Biochemist: A tryptophan sits amid the hydrophobic side chains of this site, on a TIR domain-containing protein from Brassicaceae.

The target is: MLAISSTKVETGPEVFINFRGAELRTNFVSHLHAELKLQGINAFIDTDEDAGEKLENLFRRIEESRVALAILSSRYTESRWCLDELVRIKECVDRCTLWVIPILYKLKPATVKKLEGDFGDKLWNLWRQRGHHRGDTIIKWDAALQDVAARSLMVLEEHRDYCTIVHFS

The starting minibinder, 66 residues long, is: MKYSREAQLKFVIRFFIEFFLVLKKDGFIDKESYKKQVKNALNFAKDIGIITEEEAEKLFKKYMKR

A model of the two together, with the target as the first chain:
Amino acid sequence: MLAISSTKVETGPEVFINFRGAELRTNFVSHLHAELKLQGINAFIDTDEDAGEKLENLFRRIEESRVALAILSSRYTESRWCLDELVRIKECVDRCTLWVIPILYKLKPATVKKLEGDFGDKLWNLWRQRGHHRGDTIIKWDAALQDVAARSLMVLEEHRDYCTIVHFS
Amino acid sequence: MKYSREAQLKFVIRFFIEFFLVLKKDGFIDKESYKKQVKNALNFAKDIGIITEEEAEKLFKKYMKR
């Protein structure tokens, strides 16, 4: 495990990878992350640092990044952390400091745009179960999801093995 | 490897454009999706000032021929 120890020249990751789902970590995301590292690109996923980081540290890493991969899948709305990160990504994009690349991984655009099925149900359940959260949280989550969905999505369909496409030879 | 933040960012942008191209060539995304993603990448580079409008147009034409 490598620590970022330089206090004067410390920079955040060049690429922040925002995703949810164990199957993505052991498949698409891990292969993409490995290829980025092979090419010398500093990319962050939640396992590059010590196990677990406070959410505030994750926000800082997003703000230090220049590119964010927002990988939405069926389990994405299970995670408040992913949704809060996406809101921060949108804020950085709105300030023109961050380029977001949205990917729908085995997820239809209509599901995100209309908050359909389990995707939408999980979002509503997450918001409802927070008795002390601010009323505008669901509005911010929805706005961030809609912004991503509006950005000319790359849709990766269910029946493909995407691990092999991240090698450029 | 020691290079400027601008050079690093240009390299990252190129990495993702090549990724989009591989996705298109292998049939994972169509030509229209590829075109939009390349335009988004080059517009970002232009908006933050690491390439000029003329450079962005030249690169876009180059990537559309691939």

How do they meet?

Structural biologist: Every structure and binding change here comes from computational prediction, not measurement. That tryptophan, the target's W99, contacts both the binder's first helix, through I13, F16 and F20, and its second, through A41 and F44. This design is our initial reference.

Biochemist: Is the design with I13K and N40D predicted to bind worse?

Structural biologist: Yes, far worse, with no reliable placement on the target. Binder I13 rests against target W99 and N40 grazes it, so charges beside that ring may be unwelcome.

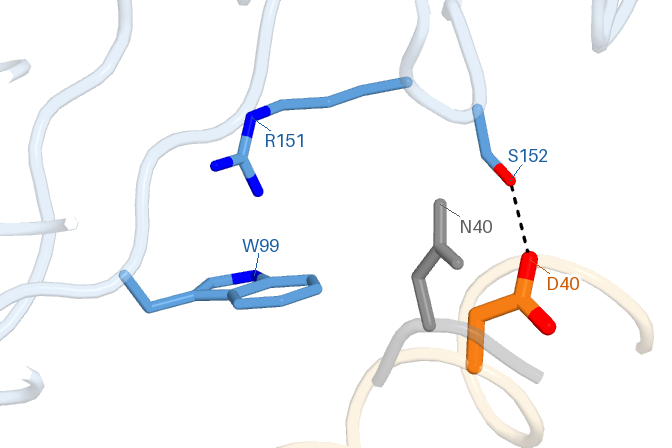
N40D near target W99, R151 and S152, with the old side chain gray, the new one orange and target residues blue. Here and below, any dashes link polar atoms that lie close in one sampled model; the text counts only contacts that most of the models share.

Biochemist: What is the predicted effect of E18R with F28R?

Structural biologist: Negative. R18 gains contact with target F168. In the binder's loop, R28 hydrogen-bonds to the target's E157 backbone and keeps Y162, but loses the phenylalanine's contacts with R160 and I165. That lost packing may outweigh the gains.

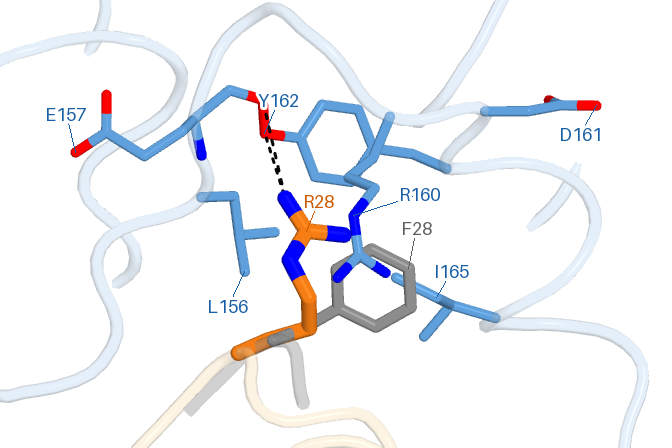
F28R beside target E157, R160, Y162 and I165.

Biochemist: Do Q8E and F15R make the modelled association less stable?

Structural biologist: Yes, much less, and the binder sits differently. E8 forms a salt bridge with target R66. R15 hydrogen-bonds to target Q39 but abandons L32, E35, L36 and F168, a largely nonpolar pocket that probably suits phenylalanine better.

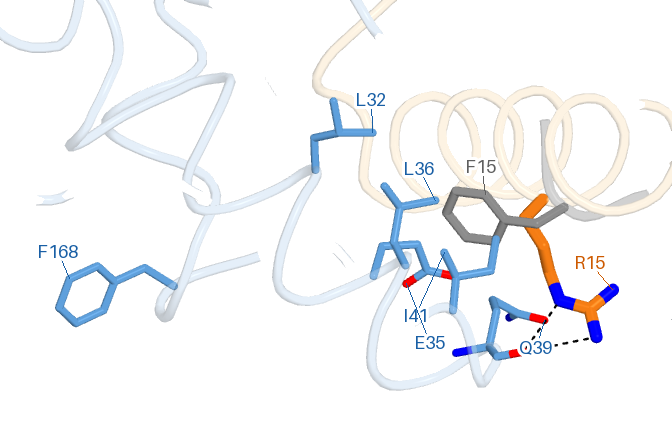
F15R among target L32, L36, Q39, I41 and F168.

Biochemist: F28A, A41P and F44L: predicted gain, loss or wash?

Structural biologist: A large loss, without a dependable pose. The replacements remove rings from target Y162 and from T97, L98 and W99, while proline may distort the second helix. Their effects cannot be separated.

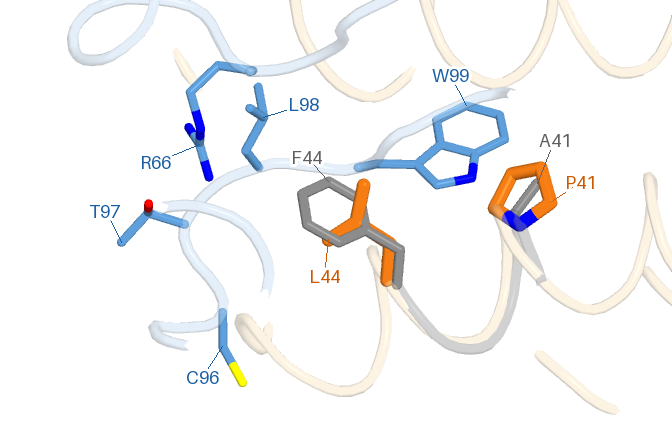
F44L and A41P, laid onto the reference pose, near target T97, L98 and W99.

Biochemist: Is predicted binding worse or better with E18D?

Structural biologist: Neither. Binder E18 only brushes target F168, and the shorter aspartate makes no persistent contact, so little seems to be at stake.

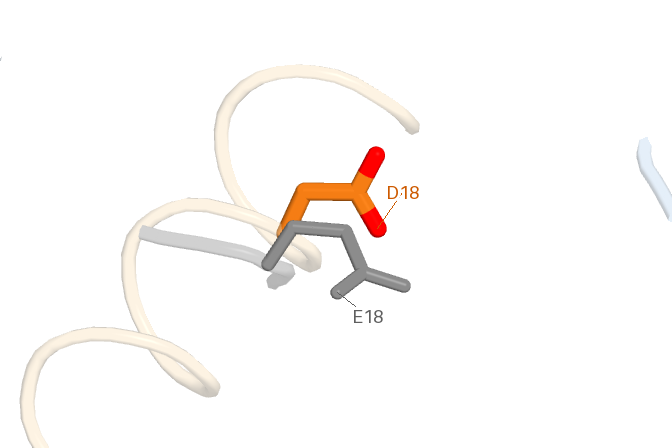
E18D, with no target residue close enough to draw.

Biochemist: Would D47R be preferred over the reference?

Structural biologist: Yes, it is predicted to bind better and becomes the reference. The aspartate in the second helix has no lasting target contact, whereas arginine lies against target C96. Its longer reach plausibly extends the interface.

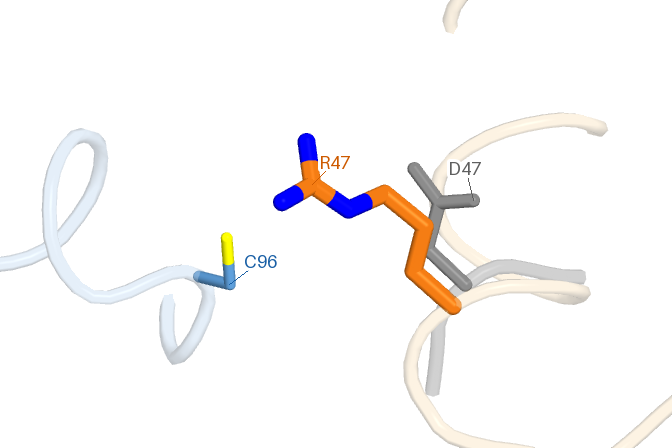
D47R beside target C96.

Biochemist: Is F19V expected to bind worse?

Structural biologist: Yes, worse. Binder F19 nestles against the target's aromatic F28 and F168. Valine holds neither, apparently being too short, and a new contact between binder E18 and target F168 does not compensate.

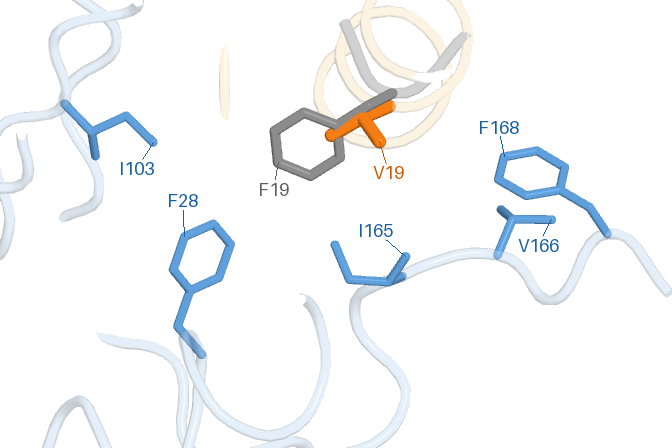
F19V near target F28, I165 and F168.

Biochemist: What is the computed effect of Q8R with S33T?

Structural biologist: Positive, and both carry forward. Binder Q8 lies against target K8; arginine instead forms a salt bridge with E14 and a hydrogen bond to the G40 backbone. In the second helix, S33 only skims target L153, while threonine, with its extra methyl, meets L153 and M154. Either could contribute.

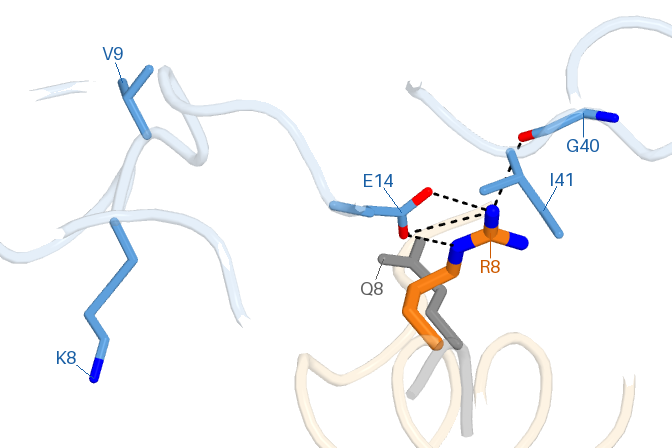
Q8R near target K8, E14 and G40.

Biochemist: Do F20Y, F28Y and A41P destabilize the predicted complex?

Structural biologist: Yes, greatly. Y20 keeps target M154 but loses W99 and I101. Y28 hydrogen-bonds to target R160 and loses I165, while P41 still touches W99. Binder R8 also drops its bond to target G40. A hydroxyl in a greasy patch and a helical proline are both suspects.

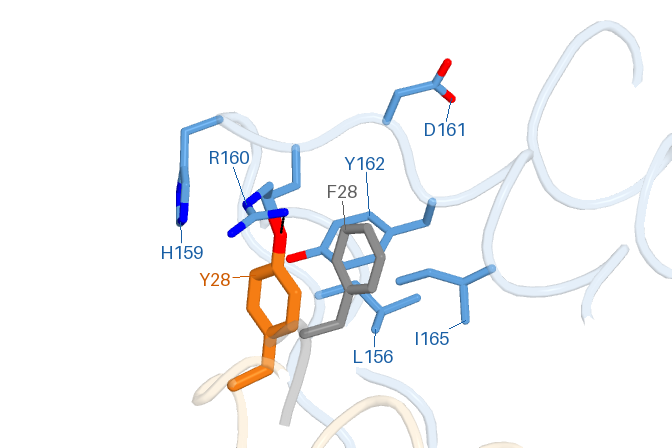
F28Y beside target R160, Y162 and I165.

Biochemist: E18D with F28Y: gain, loss or wash?

Structural biologist: A predicted wash. Position 18 still just grazes target F168, and Y28 trades target R160 and Y162 for L156 while keeping I165. The loop seems to tolerate tyrosine, which shifts suspicion in the previous design toward F20Y and A41P.

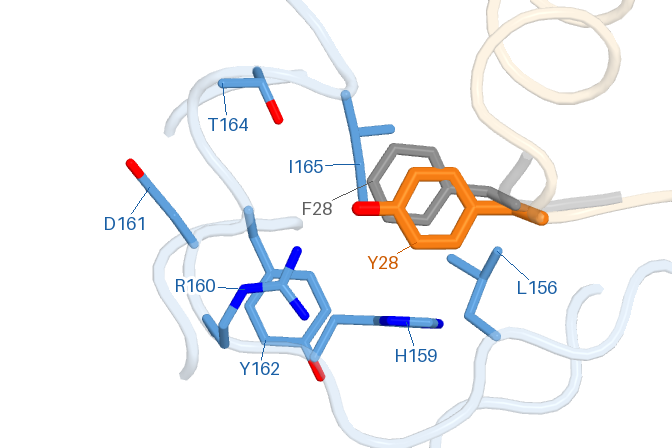
F28Y near target L156, Y162 and I165.

Biochemist: Is modelled binding worse or better with R8E, F16Y and I48V?

Structural biologist: Far worse, in an altered pose. E8 pairs with target R66 instead of E14. Y16 leaves the target pocket of V15, L36, V67, L69, W99 and I101 for F168, and V48 loses isoleucine's faint contacts with R66 and C96. Charge reversal and the cost of burying a hydroxyl could both matter.

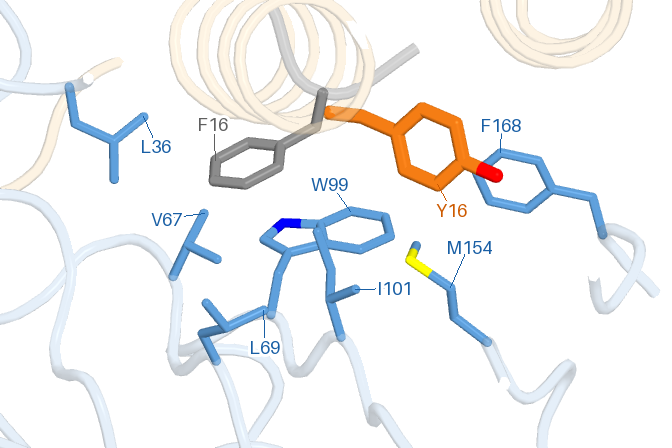
F16Y with target L36, V67, L69, W99, I101 and F168.

Biochemist: Would a design with F19L, F20Y and Q37F be preferred?

Structural biologist: No, the reference is predicted to bind better. L19 keeps target F168 and gains I165 but loses F28 and L32. Y20 loses target W99, while F37 moves from M154 to W99 and I101. Binder F15 and F16 also shed contacts, suggesting a poorer fit across the core.

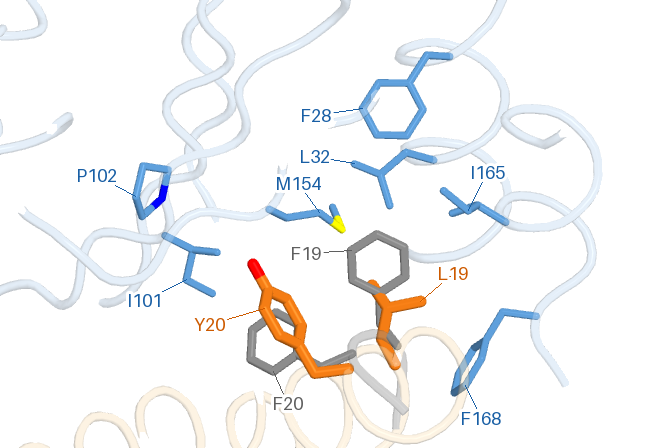
F19L and F20Y among target F28, L32, I101, M154 and F168.

Biochemist: Is the combination of V12T, F20I and N40Q predicted to bind worse?

Structural biologist: No, they're comparable. T12 retains valine's contacts with target E14 and I41, I20 keeps W99 and M154 though not I101, and Q40 stays peripheral. Binder R5 gains polar contacts around target E14 as R8 loses its G40 bond, so changes may offset each other.

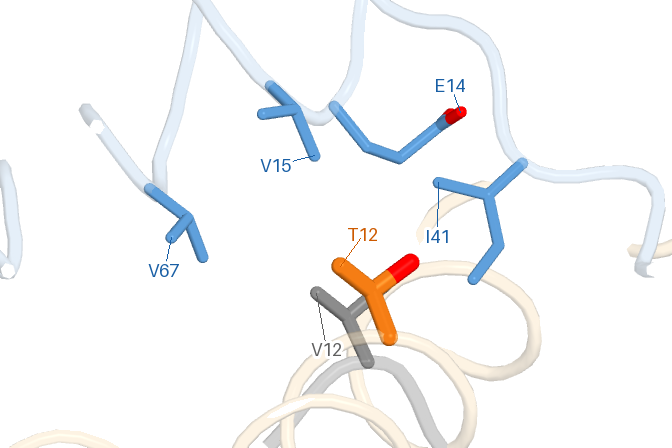
V12T beside target E14, V15, I41 and V67.

Biochemist: What effect are F15R and F16I expected to have?

Structural biologist: Strongly negative. R15 again hydrogen-bonds to target Q39 while giving up L32, E35, L36 and F168. I16 keeps target V67, W99 and I101 but loses V15, L36 and L69. Neighboring contacts go too, as though these rings seat the whole helix.

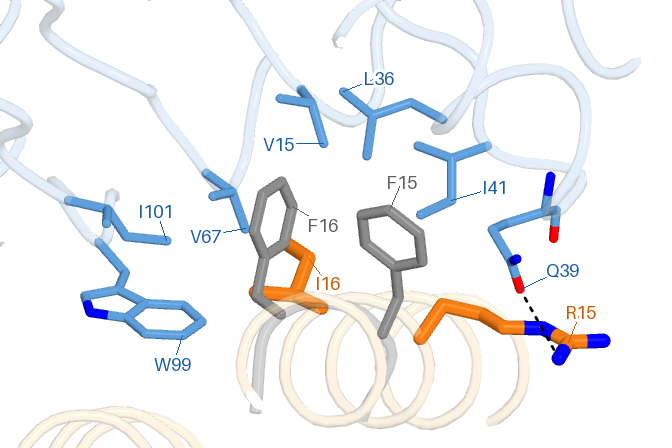
F16I and F15R among target L36, Q39, I41, V67 and W99.

Biochemist: Do K36N, N40S and A41G make the association less stable?

Structural biologist: No, it is predicted to be more stable, and this becomes the reference. Binder K36 has no consistent contact by now, whereas N36 hydrogen-bonds to target S152. S40 turns a glancing contact with target W99 into a hydrogen bond. G41 touches that ring less than alanine does, and binder F28 loses target I165. The new bonds may explain the gain, though no replacement is isolated.

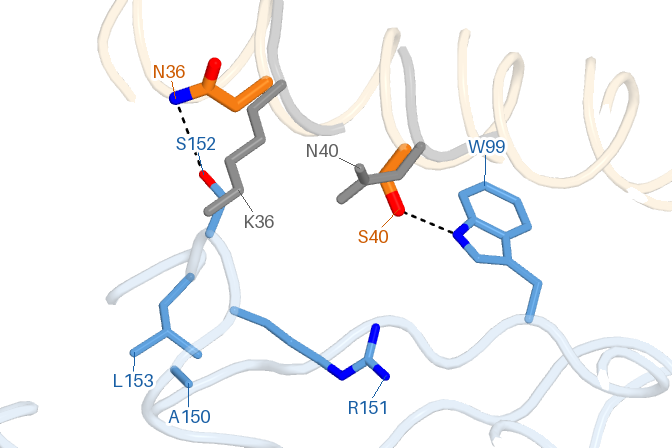
K36N and N40S near target W99 and S152.

Biochemist: V12L: gain, loss or wash?

Structural biologist: A wash in the prediction, so the reference stays. Leucine meets the same target residues as valine: E14, I41 and V67. Binder V22 and F28 pick up target I165 without evident benefit.

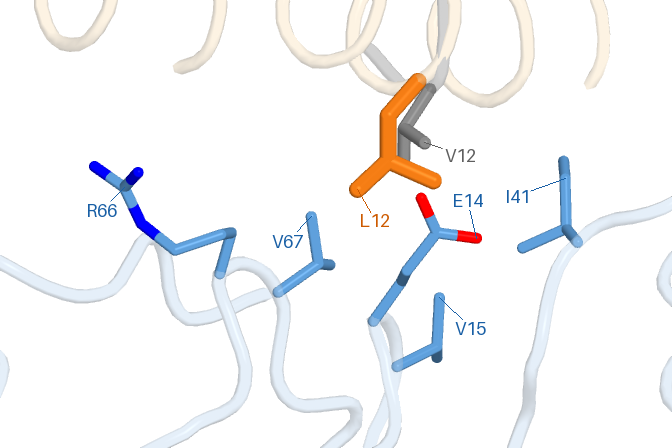
V12L beside target E14, I41 and V67.

Biochemist: Which design is best overall?

Structural biologist: The one carrying Q8R, S33T, K36N, N40S, A41G and D47R. It has a confidently modelled interface and is predicted to bind far better than the start.

Its sequence is: MKYSREARLKFVIRFFIEFFLVLKKDGFIDKETYKNQVKSGLNFAKRIGIITEEEAEKLFKKYMKR

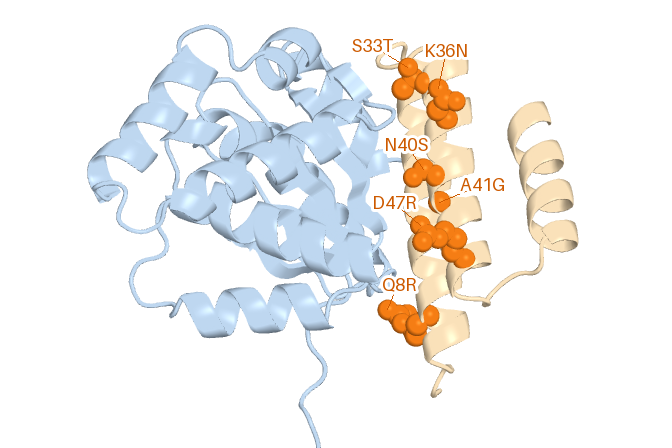
The final complex, with the target pale blue, the binder pale orange and side chains that differ from the start as orange spheres.

Biochemist: What does this target want from a binder?

Structural biologist: The predictions favor a hydrophobic core, with binder F15 against target L32 and L36, F16 reaching V67, L69 and W99, and F19 meeting F28 and F168. Only F19 is examined alone. Binder I13, F20 and F44 add nonpolar cover around target W99, though position 20 seems to accept isoleucine. Positions 12 and 18 allow conservative replacements, and 28 accepts either phenylalanine or tyrosine.

At the rim, they favor a long R47 reaching target C96 and, with credit shared within their groups, R8 facing E14, T33 against M154, and small polar N36 and S40 bonding to S152 and W99.

They disfavor shrinking binder F19. Judging only from combined replacements, also avoid charge at 13, 15 or 28, glutamate at 8, tyrosine at 16 or 20, and proline at 41. In these models, new polar contacts do not rescue a design that loses its core packing.